The target was a response regulator receiver domain-containing protein from Terriglobus.

Target sequence: MTRQRILIAEDYVRLAEAFRKLLEPEFEVLGIVSDGRTLLREAMLLRPDLITLDLSMPSFEVNEARRQLAEFAPHTKLLIVTMNEDPEIAASALSGWAHGYVLKKSASSELVHAVREVLAGRQYMTPRLVR

Starting minibinder: SAEEALEEAVALVERWRRELGAPPELVEEARRRLRAIVDAARGTVPLDVLRRRLYVGAAFSAPELLDPDYARRHRRRERRRLRRYR

Here is the predicted structure of the unmutated complex.
Amino acid sequence: MTRQRILIAEDYVRLAEAFRKLLEPEFEVLGIVSDGRTLLREAMLLRPDLITLDLSMPSFEVNEARRQLAEFAPHTKLLIVTMNEDPEIAASALSGWAHGYVLKKSASSELVHAVREVLAGRQYMTPRLVR
Amino acid sequence: SAEEALEEAVALVERWRRELGAPPELVEEARRRLRAIVDAARGTVPLDVLRRRLYVGAAFSAPELLDPDYARRHRRRERRRLRRYR
């Protein structure tokens, strides 16, 4: 099996399970982690190709995660999946440490495509809302 | 059928609404969101893909719509953790 390997980081169980079901037909979902310390341990052990990352998880620290992932899982792509719709925050994350930024409210239609784009080496951001 | 898939997803939201103690009228907002997913996808994806998309839509409705204290706390954590760095 040559499917790319995804780790889901989301502490809301219903949503994490829904993401797994959405991604499973095309990707190998290695598991779901619900806090930042478990995320770092599992990312170092499993070396996923991509993490879908909810920054609202308990025990998550952005600077620590960035440093450790850069050192121990440097090829792992990071796709933020978030409720935060601030475009300045999205741009800042994509300029520094993340490879994609998808809104949770758009994930039903965007998540699979965003994962494909990021794994192909491109950046992805949910298009801005049209007023 | 797509209408059966929609009703399955609405039934999930109703079950979760009861578990969370949320007002019954909030299910209609969730139904509107789920119908938008159906309308955007009608005729363009297999029914099993549509069901998975609707499950994501239902699963997101619970934290955002049915549990506003949860949504507020999660947005606050995200804001604190997404500070800009140079």

None of these binders was made or assayed, so every structure and binding effect here is a prediction.

## Trial 1: Y55->H

The binder mutation Y55->H was favored by the calculation and entered the parent sequence. Histidine on helix 3 lay against target A18 and K21, just as tyrosine had. The smaller ring evidently sufficed, but the contacts did not explain the gain.

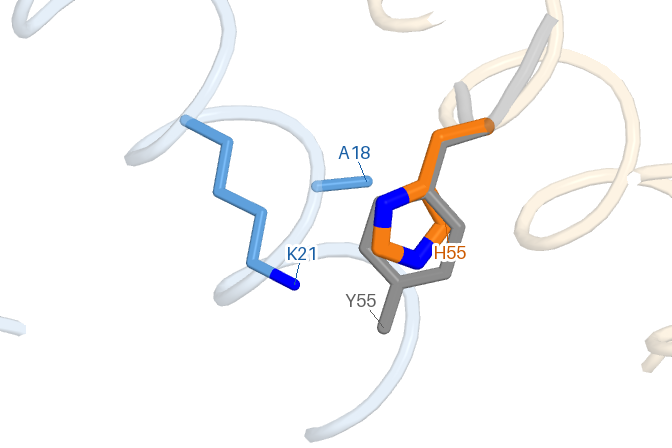
Y55->H beside target A18 and K21, with the old side chain gray, the new one orange and target residues blue. Throughout, dashed lines are the polar contacts of just the one model drawn; a bond that most other predictions lack is treated as absent in the text.

## Trial 2: Y70->R, R77->Y, R81->D

Together, Y70->R, R77->Y and R81->D scored below the parent sequence. Binder position 70 traded packing on target Y12 for a salt bridge to D11. The two original arginines had hydrogen-bonded to the target backbone, R77 at S56 and R81 at L55, S56, M57 and F60. Their replacements lost those bonds, and the aspartate sat near target E61, where repulsion may have added to the cost.

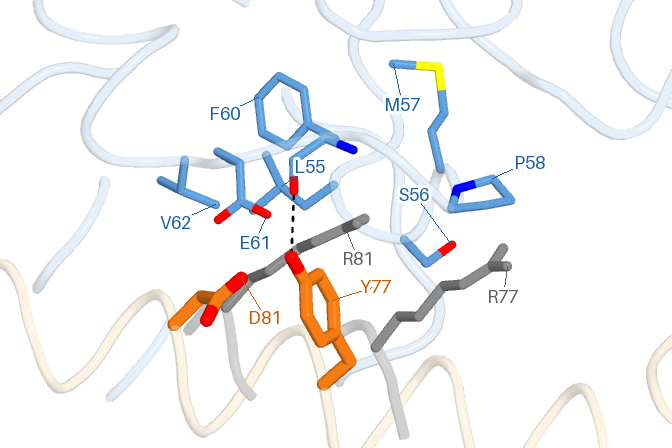
R81->D and R77->Y by target L55, S56, M57, F60 and E61.

## Trial 3: E19->F, L20->F, Y85->R

The combination E19->F, L20->F and Y85->R came out far behind in the prediction, with no reliable binding pose. Binder E19 had formed a salt bridge with target R14, L20 had grazed target Y12, and Y85 had rested on target V62 and W97. Losing the charge pair or the aromatic packing could have mattered.

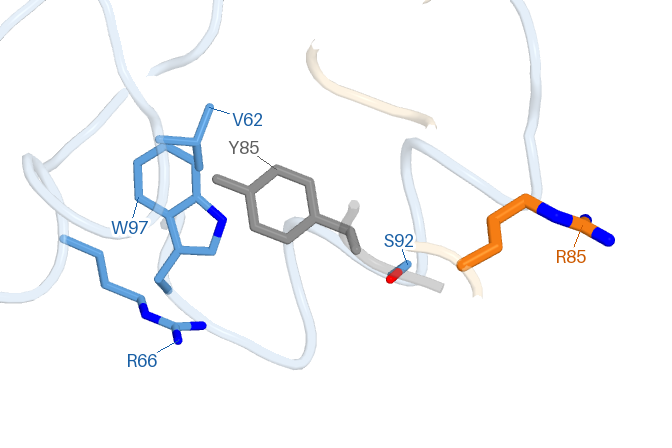
Y85->R overlaid on the parent pose, near target V62, R66, S92 and W97.

## Trial 4: V56->L

On its own, V56->L was predicted to weaken binding. Binder V56 sat among target A18, F19, L22, A107 and S108, a largely nonpolar patch. Leucine kept these neighbors except L22, perhaps because its branch lies farther from the backbone.

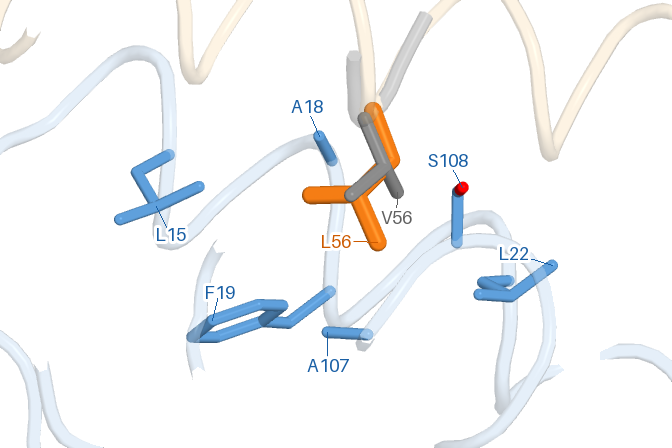
V56->L among target A18, F19, L22, A107 and S108.

## Trial 5: I37->N, A59->F, R81->I

The calculation strongly disfavored I37->N, A59->F and R81->I, and could not place the binder with confidence. Binder I37 had only brushed target S108. Phenylalanine may have been too bulky where A59 met target R14 and L15, and isoleucine could not supply R81's hydrogen bonds to the target backbone.

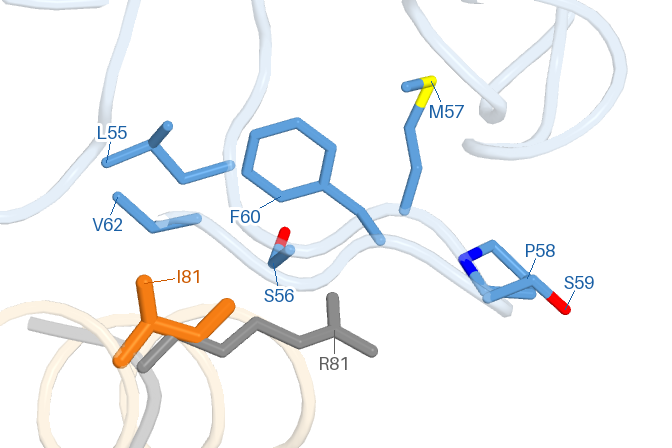
R81->I beside the target stretch from L55 to F60.

## Trial 6: F60->H, R81->M, Y85->F

With F60->H, R81->M and Y85->F, the design scored about level with the parent sequence, which was kept. Binder H60 retained target K104 and K105 but lost L15 and M83. Binder M81 replaced hydrogen bonds with packing on target L55, F60 and V62, while binder F85 reached target L55 and A93 as well as V62 and W97. The added hydrophobic contact may have offset the losses.

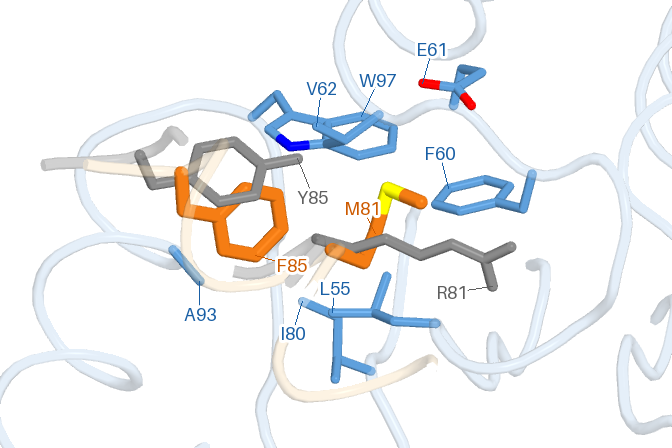
Y85->F and R81->M near target L55, F60, V62, A93 and W97.

## Trial 7: Y70->K, E78->K, L82->Q

The set Y70->K, E78->K and L82->Q was disfavored by the calculation. None of the new side chains held a steady target contact. Binder Y70 had lain on target Y12, L82 on target L55, N84 and I89, and E78 had hydrogen-bonded to target T82 and the backbone of M83 and N84. Although E78 sat near the like-charged target D54, lysine found no salt bridge there.

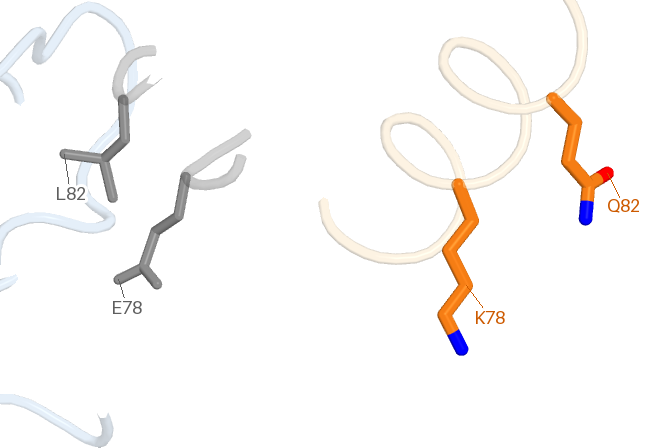
E78->K and L82->Q, with the old binder overlaid on the new pose and no target residue close enough to draw.

## Trial 8: R52->V, R53->V, V56->F

Combining R52->V, R53->V and V56->F was predicted to weaken binding greatly, and left no dependable pose. Binder R52 had bonded to the backbone of target K21 and lain along L22 and P25, while R53 covered target S108 and S109. Valines probably lacked that reach, and phenylalanine may have crowded the patch around target F19.

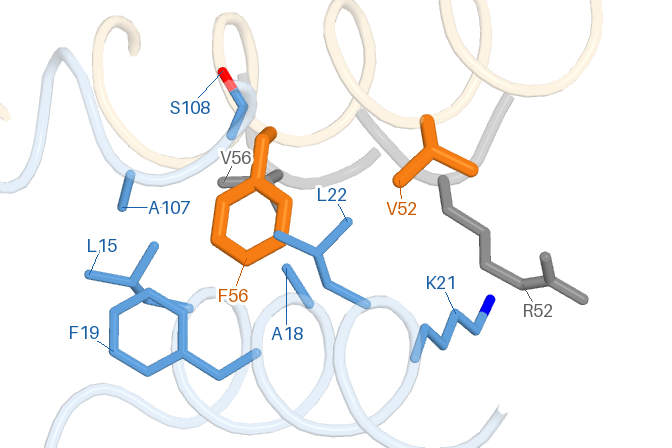
V56->F and R52->V near target A18, F19, K21, L22 and S108.

## Trial 9: R52->Y, R53->M, R77->K

The variant with R52->Y, R53->M and R77->K scored far below the parent sequence. Each new side chain kept the old packing partners, but binder positions 52 and 77 lost their hydrogen bonds to the backbone of target K21 and S56, respectively. This suggested that the arginines offered more than bulk, though no single mutation could be blamed.

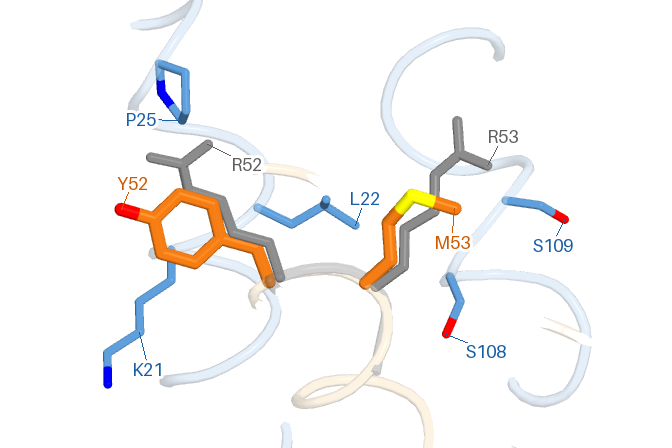
R52->Y and R53->M against target K21, L22, P25, S108 and S109.

## Trial 10: L65->H

L65->H came out behind in the prediction. Neither residue at this binder position touched the target steadily, and binder Y85 even gained contact with target R66, so the contacts did not account for the drop.

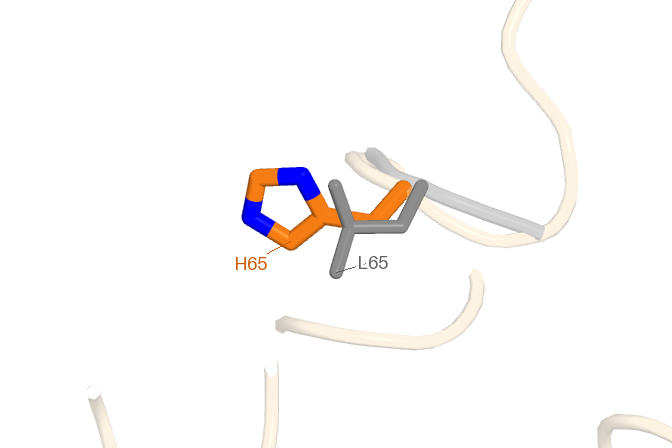
L65->H, with no target residue close enough to draw.

## Trial 11: R53->Y

The single mutation R53->Y scored below the parent sequence. Tyrosine kept target S108 and S109 and added L22, and the binder backbone at positions 53 and 57 gained hydrogen bonds to target S108. The extra contacts left the result unexplained, though losing arginine's charge or flexibility may have mattered.

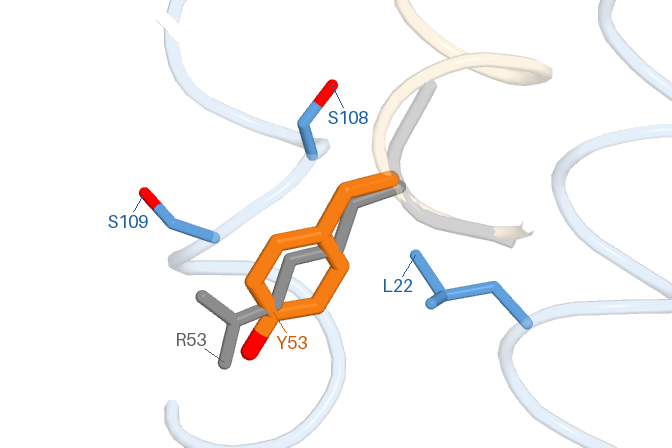
R53->Y beside target L22, S108 and S109.

## Trial 12: R52->E, V56->Y, Y85->F

R52->E, V56->Y and Y85->F were heavily disfavored by the calculation, yielding no trustworthy pose. Glutamate could not donate binder R52's hydrogen bond to target K21, and tyrosine brought a large ring into valine's site by target A18 and F19. Y85->F seemed a less likely cause, having been tolerated within trial 6.

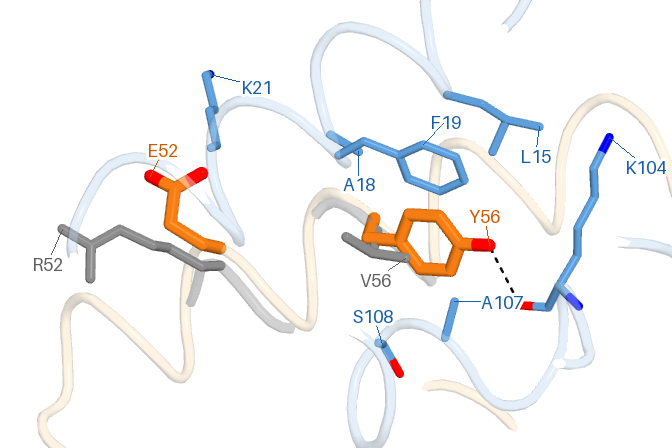
V56->Y and R52->E near target A18, F19, K21, A107 and S108.

## Trial 13: A59->K, Y70->R, E78->A

The mutations A59->K, Y70->R and E78->A together fell far behind in the prediction, and the binder's placement became uncertain. Lysine put a long, positive side chain where alanine had met target R14 and L15. The variant also gave up the ring on target Y12 and the carboxylate that had bonded to target T82, M83 and N84.

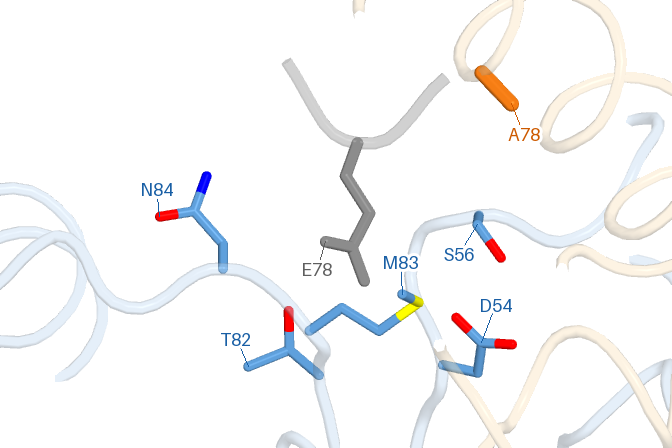
E78->A overlaid on the parent pose, by target D54, T82, M83 and N84.

## Trial 14: V56->L, P63->F, Y70->H

V56->L, P63->F and Y70->H were predicted to strengthen binding greatly, and all entered the parent sequence. Binder P63 had touched only target Y12, whereas phenylalanine also reached L15 and M83. Binder H70 stayed on target Y12, binder D67 gained a hydrogen bond to it, and binder L20 met target R14, although binder F60 lost target L15.

Binder L56 made the same contacts as in trial 4, where it was disfavored alone. The gain therefore probably came from the other mutations or from the combination, with the broader packing of F63 a plausible but unisolated cause.

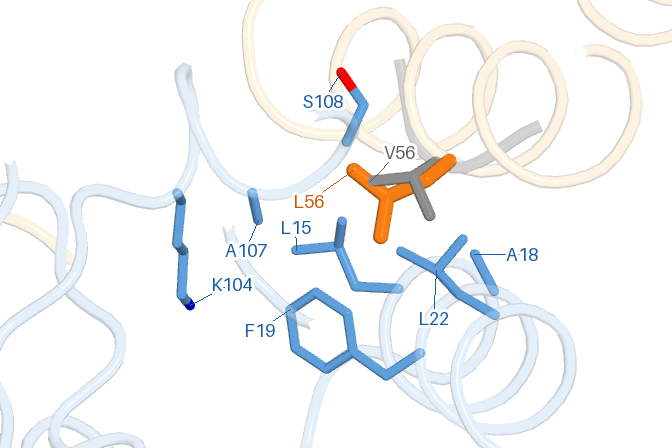
V56->L among target L15, A18, F19, L22, A107 and S108.

## Trial 15: A59->V, R77->L, R79->I

A59->V, R77->L and R79->I scored below the new parent sequence. Binder V59 still met target R14 and L15, but binder L20, H55 and F63 lost touch with target R14, K21 and L15, respectively, as if the extra bulk had shifted the fit. Binder L77 kept packing on target S56 without the hydrogen bond, and I79, at a previously non-contacting position, only skimmed target N84.

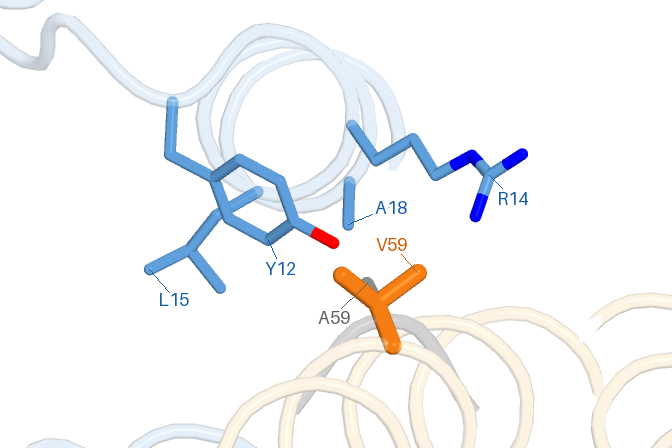
A59->V beside target Y12, R14, L15 and A18.

## Trial 16: A59->F, F63->Y, E78->Q

The design carrying A59->F, F63->Y and E78->Q came out far behind in the prediction, without a credible pose. Phenylalanine again may have overfilled the site by target R14 and L15, and tyrosine added a hydroxyl to the ring that had met target L15 and M83. Glutamine removed the charge near target D54 but may have been a poorer hydrogen-bond acceptor for target T82, M83 and N84.

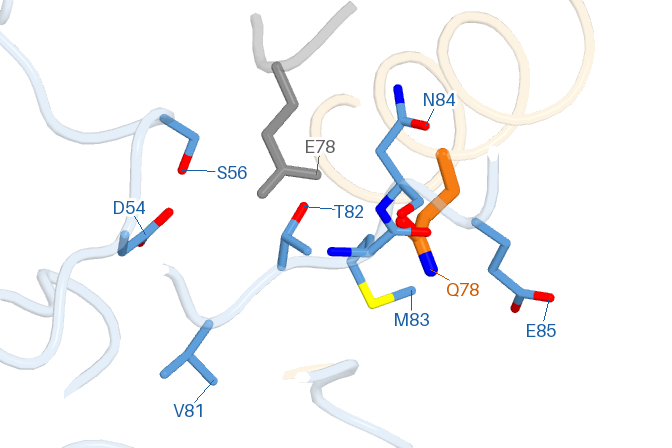
E78->Q overlaid on the parent pose, near target D54, T82, M83 and N84.

## What the predictions favor

The best design came from trial 14 and carried Y55->H, V56->L, P63->F and Y70->H. It scored far above the start, with a confidently predicted interface.

Final sequence: SAEEALEEAVALVERWRRELGAPPELVEEARRRLRAIVDAARGTVPLDVLRRRLHLGAAFSAFELLDPDHARRHRRRERRRLRRYR

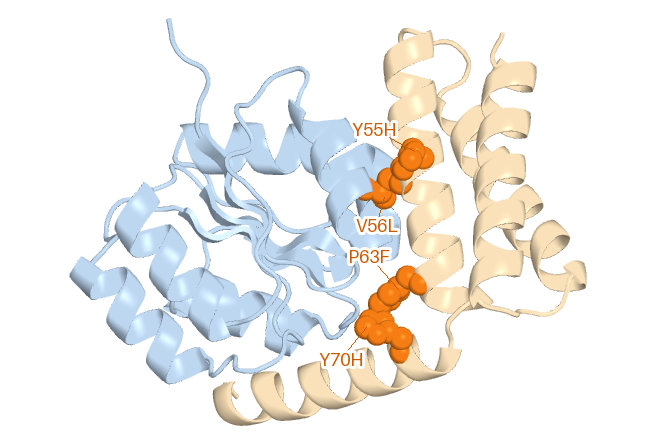
The whole final complex, with the target pale blue, the binder pale orange and the side chains that differ from the start as orange spheres.

On binder helix 3, the predictions favored arginines at 52 and 53, histidine over tyrosine at 55, an aliphatic residue at 56 and alanine at 59, together covering the target from R14 to P25 and around S108. The best design surrounded target Y12 with binder F63, D67 and H70. On helix 4, it kept R77, E78 and R81 for hydrogen bonds to the target backbone, with L82 and an aromatic residue at 85 for hydrophobic packing. A hydrophobic alternative, M81 with F85, broke even in a variant that also carried H60.

The changes to avoid were aromatics at binder position 56, anything larger than alanine at 59, long positive side chains at 70, and replacement of R52, R77 or E78. These were only tried in combinations, so each warning remains an inference.